# Fitting a nanobody to a polyketide cyclase

How can one binder suit both oily and polar surfaces? This site on a polyketide cyclase from Actinomycetes poses that problem: leucine-rich helical turns lie beside strands that carry charged side chains and offer backbone hydrogen bonds.

Target sequence: MSTITGRRVVRASLDDAARLFLDWSQDARWRAQVRRMTVEPPGPARAGQRIVEELRFAGLDFVTPTRVEHAGPTDAEYRGGSAAVTVHGARRLQALPEGRVALVATLHIRLRGPLRPLTGLLAPSYRRLQEHDLDRLARILDSGTPDGDRAPLRERSAT

Starting nanobody: QVQLVESGGGLVQPGGSLRLSCAASGFTFDDYMMNWVRQPPGKGLEWVSGIIAIYNIKVYADSVEGRFTIIRDNDKKMVYLQMTSLKTEDTAVYYCAKDVIWGLGGDGPDVDHEGQGTQVTVSS

A model of the two together, with the target as the first chain:
């Protein structure tokens, strides 16, 4: 079992961060190697939601079903796998001073069957992929609603 | 278009050796795990071996590990399968494949192959 944890701090509201980070249907917007995320029911994470991830990684194509086991306003946990992989993960938001939010992602992963010897060998590459994906998410969230003293009248939203 | 052309099959006795070749074109070869799969007489496709592009890591089905070696040559866009200690149960049509999906039901990858394959027959 390999454990991969990433953390980023962004200037965004909790609600804006949750719309992307706690809604697996949005993952293809910020995870570069996700080909498709299918969720049922559609929408933000909720307990019992089924997720199917289609991922291309290290030249391999994976289809991984999971289920959301817990979902709250600032966190969600999922678990699942296939004959090729076992996964258990969580995403958490933490409010910070001065309009900032910490994004925290933790993943426990193990490859299975013919691929099981690769778990330790591919974990560093997957960690690098997660770091790049979190950087993209952070850039999207930091470039969202303008911060500071002026917003156009119709764009609104308050801090 | 994607083309995978297998060759090198033939008739050998148990304990013999063969080297299969696969010439690839029509895609970015270096971006794909390359695989050998086989179809024994009257049976479905069975995954045999794969080689991951990033690290040239080789993986094998339990039934062939220690007897077969997969090799890739990125400059020539070639994949090889060096087979030794062949057994009658290795008799099959062998295909090269780039489109192998892990995690769709069953024990092992789902395979989509493009070529005609090459026949290997192991018989006394």

All structures and binding effects here are computed estimates, untested by experiment. Residues are numbered sequentially along each chain, not by an antibody scheme. Each round makes substitutions in the incumbent, the best nanobody so far.

## Round 1

Binder Tyr55, in the CDR2 loop, grazes target Leu121, Ser125 and Arg128. What follows from changing tyrosine 55 to methionine?

Prediction: The variant underperforms in silico and is set aside. Met55 rests against target Leu121, but binder Met33 loses its backbone hydrogen bond to target Gly59, and binder Val59 leaves target Leu118. These losses may outweigh the new contact.

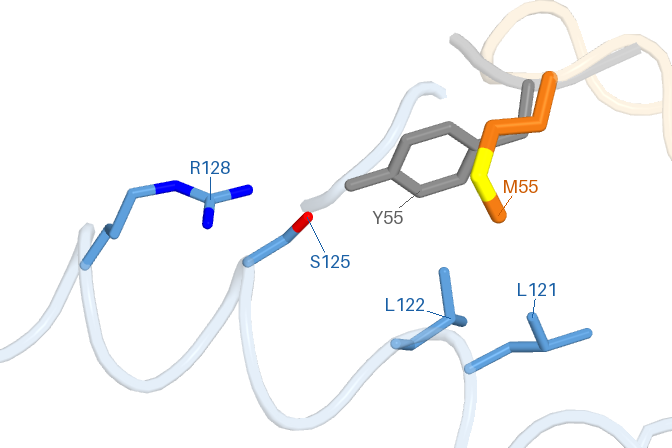
Tyrosine 55 (gray) to methionine (orange), with target Leu121, Leu122, Ser125 and Arg128 in blue. Dashes in these pictures mark polar contacts in a single prediction; the discussion ignores those that don't recur across predictions.

## Round 2

In CDR2, Ile57 lies against target Leu118 and Leu121. How does isoleucine 57 to valine fare?

Prediction: Predicted affinity rises, and Val57 is kept. It holds only Leu118, which binder Val59 no longer packs against. Contacts alone do not explain the gain, though a smaller side chain may ease crowding.

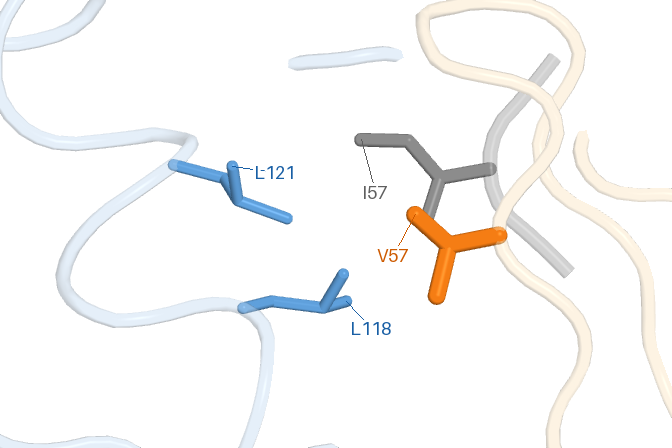
Isoleucine 57 to valine, beside target Leu118 and Leu121.

## Round 3

Binder Val57 now rests on target Leu118. What does valine 57 to tyrosine do?

Prediction: This substitution is predicted to diminish binding, so valine stays. Tyr57 meets target Pro117 and Leu118, while binder Ile52 loses Leu118. The ring may be too bulky to share this surface.

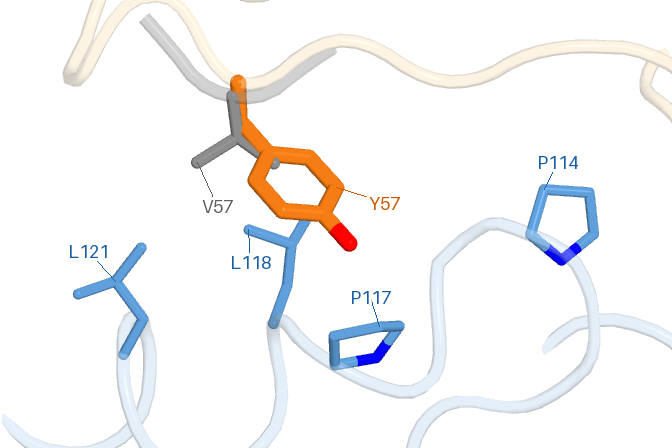
Valine 57 to tyrosine, with target Pro114, Pro117, Leu118 and Leu121.

## Round 4

In the incumbent, Tyr55 contacts target Leu121 and Leu122 and hydrogen-bonds to Ser125; framework Asp112 has no lasting contact. What if tyrosine 55 to lysine accompanies aspartate 112 to serine?

Prediction: The pair outperforms the incumbent in silico, and both are carried forward. Lys55 retains only Leu121, and Ser112 makes no steady contact. Lysine may lay its hydrocarbon stem on the leucine while its charge stays hydrated, but either substitution could be responsible.

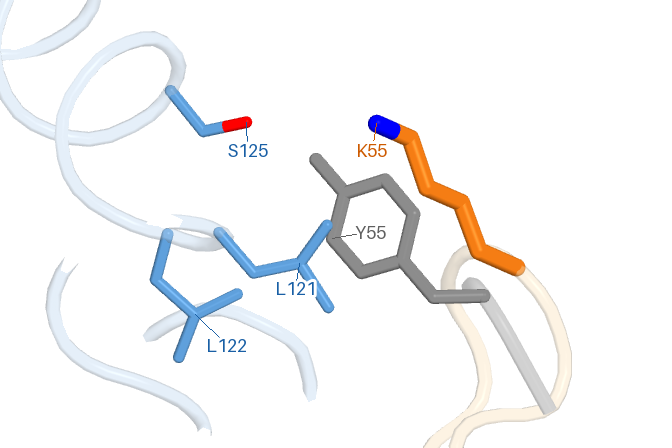
Tyrosine 55 to lysine, near target Leu121, Leu122 and Ser125.

## Round 5

Asp30 in CDR1 has no steady partner, while Ile101 in CDR3 leans on target Val63. What comes of aspartate 30 to arginine with isoleucine 101 to valine?

Prediction: Predicted affinity falls, and the incumbent stands. Arg30 finds no partner either, and Val101 only brushes target Asp61 and Val63. Shorter hydrophobic reach is a plausible cause, although the charge reversal may contribute.

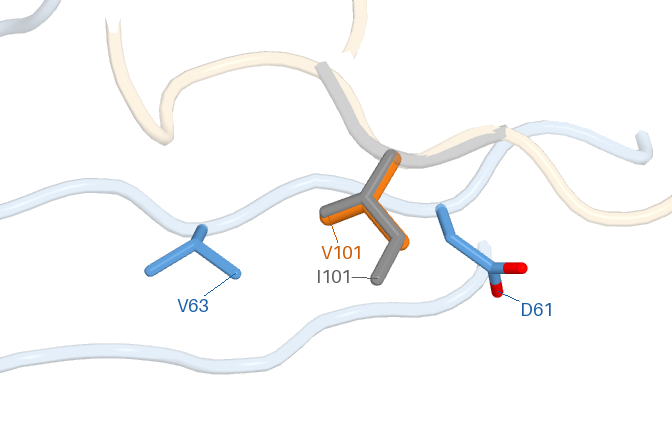
Isoleucine 101 to valine, opposite target Asp61 and Val63.

## Round 6

Two CDR1 residues engage target Arg56: Asp31 through a backbone hydrogen bond, Tyr32 through packing. How do aspartate 31 to threonine and tyrosine 32 to phenylalanine compare?

Prediction: Together they underperform in silico and are dropped. Phe32 still lies against Arg56, but Thr31 merely skims target Arg56 and Gly59. The missing hydrogen bond may account for the decline.

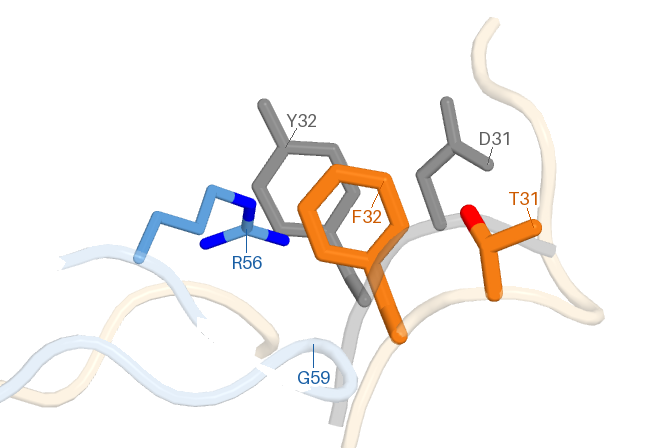
Aspartate 31 to threonine and tyrosine 32 to phenylalanine, with target Arg56 and Gly59.

## Round 7

Ile54 in CDR2 lightly touches target Ala58 and Leu122, and framework Asp110 has no stable contact. What is the effect of isoleucine 54 to glutamine plus aspartate 110 to arginine?

Prediction: The combination is predicted to boost binding and becomes the incumbent. Neither new residue holds the target steadily, so contacts offer no explanation. Better hydration at 54 or altered overall charge might contribute.

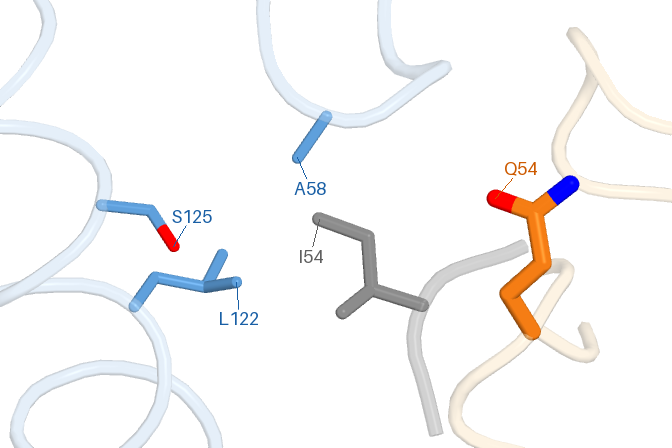
Isoleucine 54 to glutamine, with target Ala58, Leu122 and Ser125.

## Round 8

Binder Tyr32 meets target Arg56, and Val59 in CDR2 now sits on target Pro114. What happens with tyrosine 32 to histidine and valine 59 to phenylalanine?

Prediction: Predicted affinity falls sharply; neither is kept. His32 hydrogen-bonds to Arg56 and Phe59 reaches target Leu115 and Leu118, but binder Trp102 loses target Leu60. The added ring may disturb the tryptophan's seating, though the two substitutions cannot be separated.

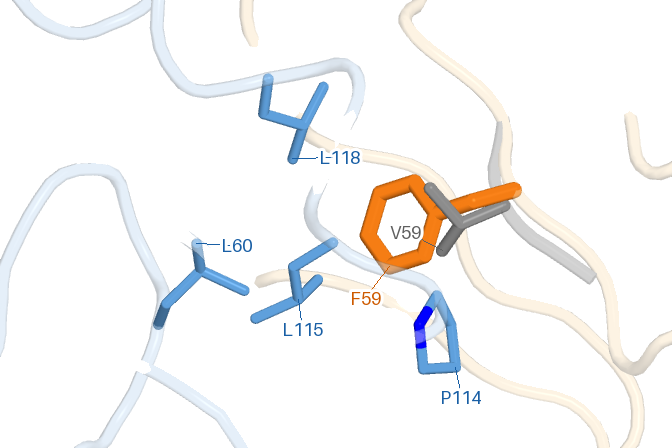
Valine 59 to phenylalanine, among target Leu60, Pro114, Leu115 and Leu118.

## Round 9

Met33 in CDR1 shares a backbone hydrogen bond with target Gly59 and contacts Leu60; binder Lys55 grazes target Leu121. How does the design respond to methionine 33 to phenylalanine with lysine 55 to methionine?

Prediction: It underperforms by a wide margin in silico, leaving the incumbent in place. Phe33 keeps both contacts and adds target Leu115, while Met55 covers target Leu121 and Leu122. However, binder Ile52 and Trp102 both lose Leu60, suggesting that new packing displaces more valuable packing.

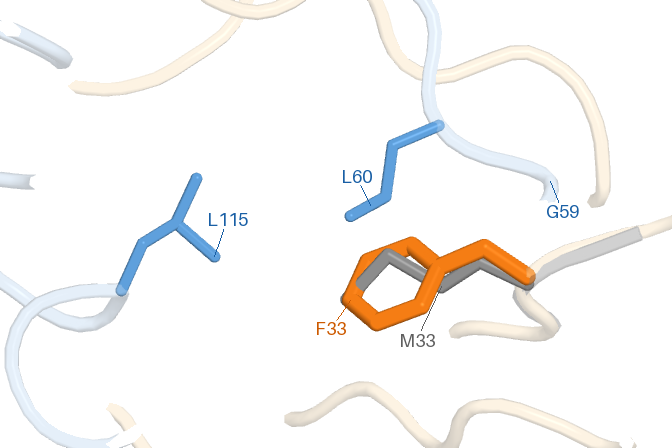
Methionine 33 to phenylalanine, beside target Gly59, Leu60 and Leu115.

## Round 10

Ile52 in CDR2 bridges target Leu60 and Leu118, and binder Ile101 contacts target Val63. What results from isoleucine 52 to asparagine and isoleucine 101 to aspartate?

Prediction: The pair is predicted to diminish binding greatly and is discarded. The nanobody cannot be placed reliably, so its new contacts are unknown. Polar groups would probably pay to shed water against these hydrocarbon partners.

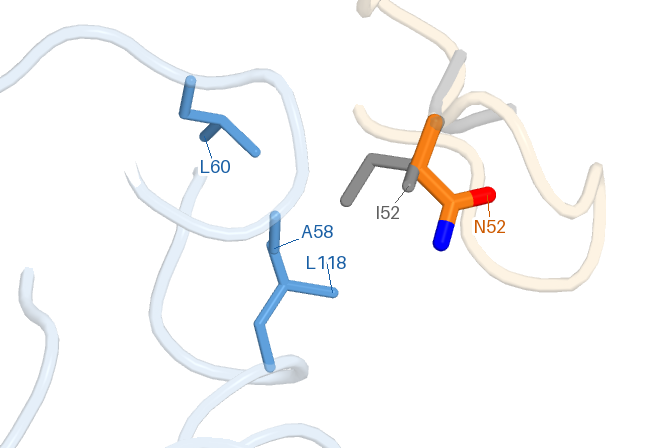
Isoleucine 52 to asparagine, overlaid on the earlier design's pose, with target Ala58, Leu60 and Leu118.

## Round 11

Binder Lys55 makes only glancing contact with target Leu121. Where does lysine 55 to glycine lead?

Prediction: Predicted affinity falls steeply, so lysine remains. Gly55 has no persistent contact, and binder Ile52 loses target Leu60. Glycine's backbone freedom may loosen CDR2, which would explain an effect beyond the residue itself.

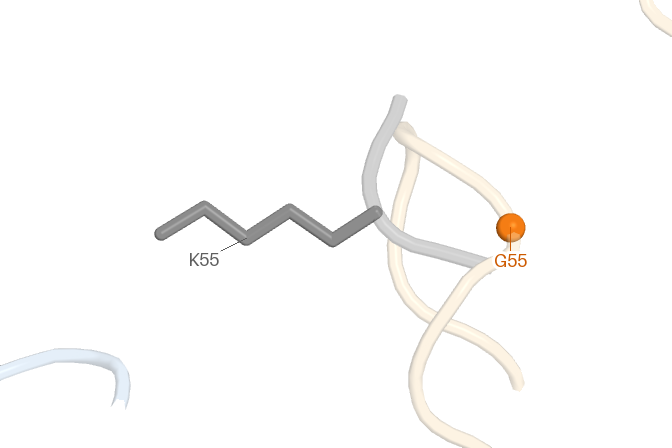
Lysine 55 to glycine, with the old binder superimposed on the new pose.

## Round 12

Binder Tyr32 lies along target Arg56, while binder Lys55 skims target Leu121. What about tyrosine 32 to isoleucine together with lysine 55 to phenylalanine?

Prediction: This variant underperforms in silico and is not retained. Phe55 contacts target Leu122 and binder Val59 gains target Leu115, but Ile32 hardly reaches target Arg56 and Gly59. Losing a flat ring against arginine may cost more than the added packing returns.

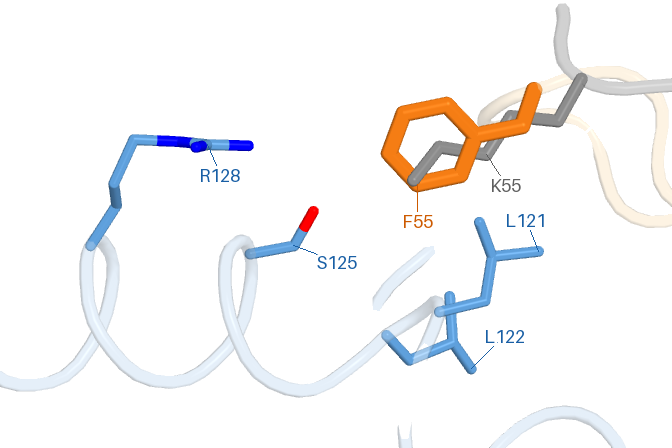
Lysine 55 to phenylalanine, near target Leu121, Leu122, Ser125 and Arg128.

## Round 13

In CDR3, Val100 brushes target Asp61, and Ile101 rests on target Val63. What do valine 100 to alanine and isoleucine 101 to glutamate bring?

Prediction: They are predicted to diminish binding severely, and the incumbent holds. Ala100 still brushes Asp61, while Glu101 only grazes Asp61 and Val63. Glutamate plausibly sacrifices hydrophobic packing and adds repulsion, since binder Asp99 already lies near that target aspartate.

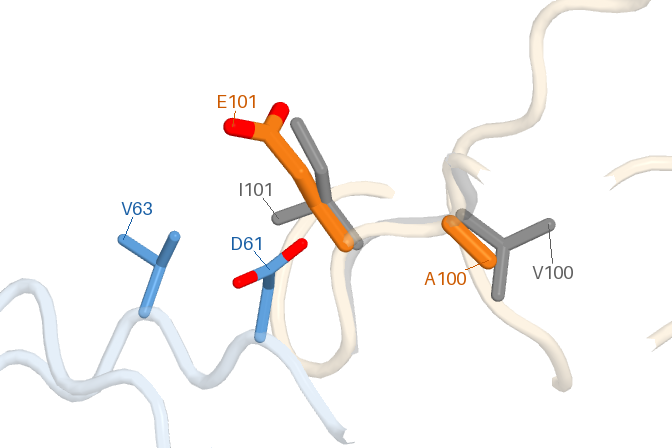
Valine 100 to alanine and isoleucine 101 to glutamate, facing target Asp61 and Val63.

## Round 14

Binder Asp31 makes a backbone hydrogen bond to target Arg56, and binder Val100 just reaches target Asp61. How does aspartate 31 to leucine fare alongside valine 100 to tyrosine?

Prediction: Predicted affinity falls far below the incumbent's, and both are rejected. No dependable arrangement of the complex emerges. Removing a negative charge near arginine or crowding CDR3 could be responsible, but both ideas are conjecture.

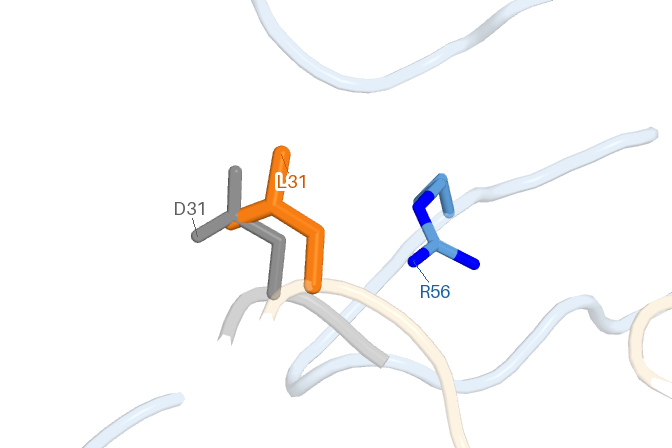
Aspartate 31 to leucine, beside target Arg56.

## Round 15

The incumbent's Val57 contacts target Leu118 and Leu121. What follows from valine 57 to alanine?

Prediction: Alanine outperforms valine in silico and is adopted. Ala57 only grazes those leucines, but binder Gln54 gains packing with target Leu121, and binder Val59 with target Leu115. A small residue may let its neighbors settle closer, consistent with rounds 2 and 3.

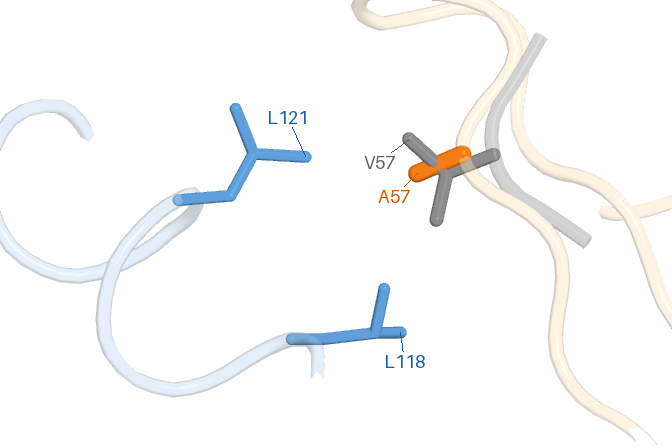
Valine 57 to alanine, beside target Leu118 and Leu121.

## What this target wants

The best design comes from round 15. It differs from the start by Gln54, Lys55, Ala57, Arg110 and Ser112, far outperforms it in silico, and has a confidently modeled interface.

Final nanobody: QVQLVESGGGLVQPGGSLRLSCAASGFTFDDYMMNWVRQPPGKGLEWVSGIIAQKNAKVYADSVEGRFTIIRDNDKKMVYLQMTSLKTEDTAVYYCAKDVIWGLGGDGPRVSHEGQGTQVTVSS

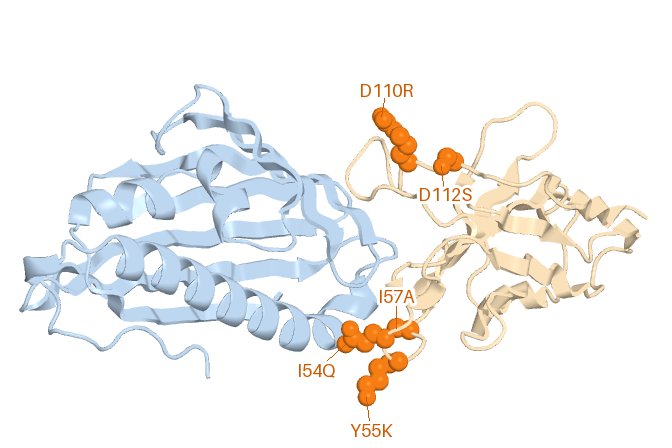
The final complex, with the target pale blue, the binder pale orange and side chains that differ from the start as orange spheres.

Along the target's strands, the predictions favor backbone hydrogen bonds flanked by hydrophobic packing. Binder Trp102, never substituted, bonds to the backbone of target Asp61 and Val63 and contacts Leu60, Phe62, Ala84, Pro114 and Leu115. Binder Met33 and Ile52 cover target Leu60, while binder Asp31 and aromatic Tyr32 engage target Arg56. Isoleucine appears preferable at binder position 101, although it was only changed in pairs, and Leu104 supplies the final packing against target Val63.

Facing the helical leucines, the predictions favor a binder with a small residue at 57, valine at 59, lysine at 55 and glutamine at 54, which finally hydrogen-bonds to target Ser125 and the backbone of Leu121. The separate contributions of binder Gln54, Arg110 and Ser112 remain unresolved.

The models argue against glycine at binder position 55 and bulk at 57. Paired substitutions also caution against phenylalanine at 33 or 59, a polar residue at 52 and acids at 101. Every variant seen to lose packing against target Leu60 has much lower predicted affinity, even when it gains contacts elsewhere.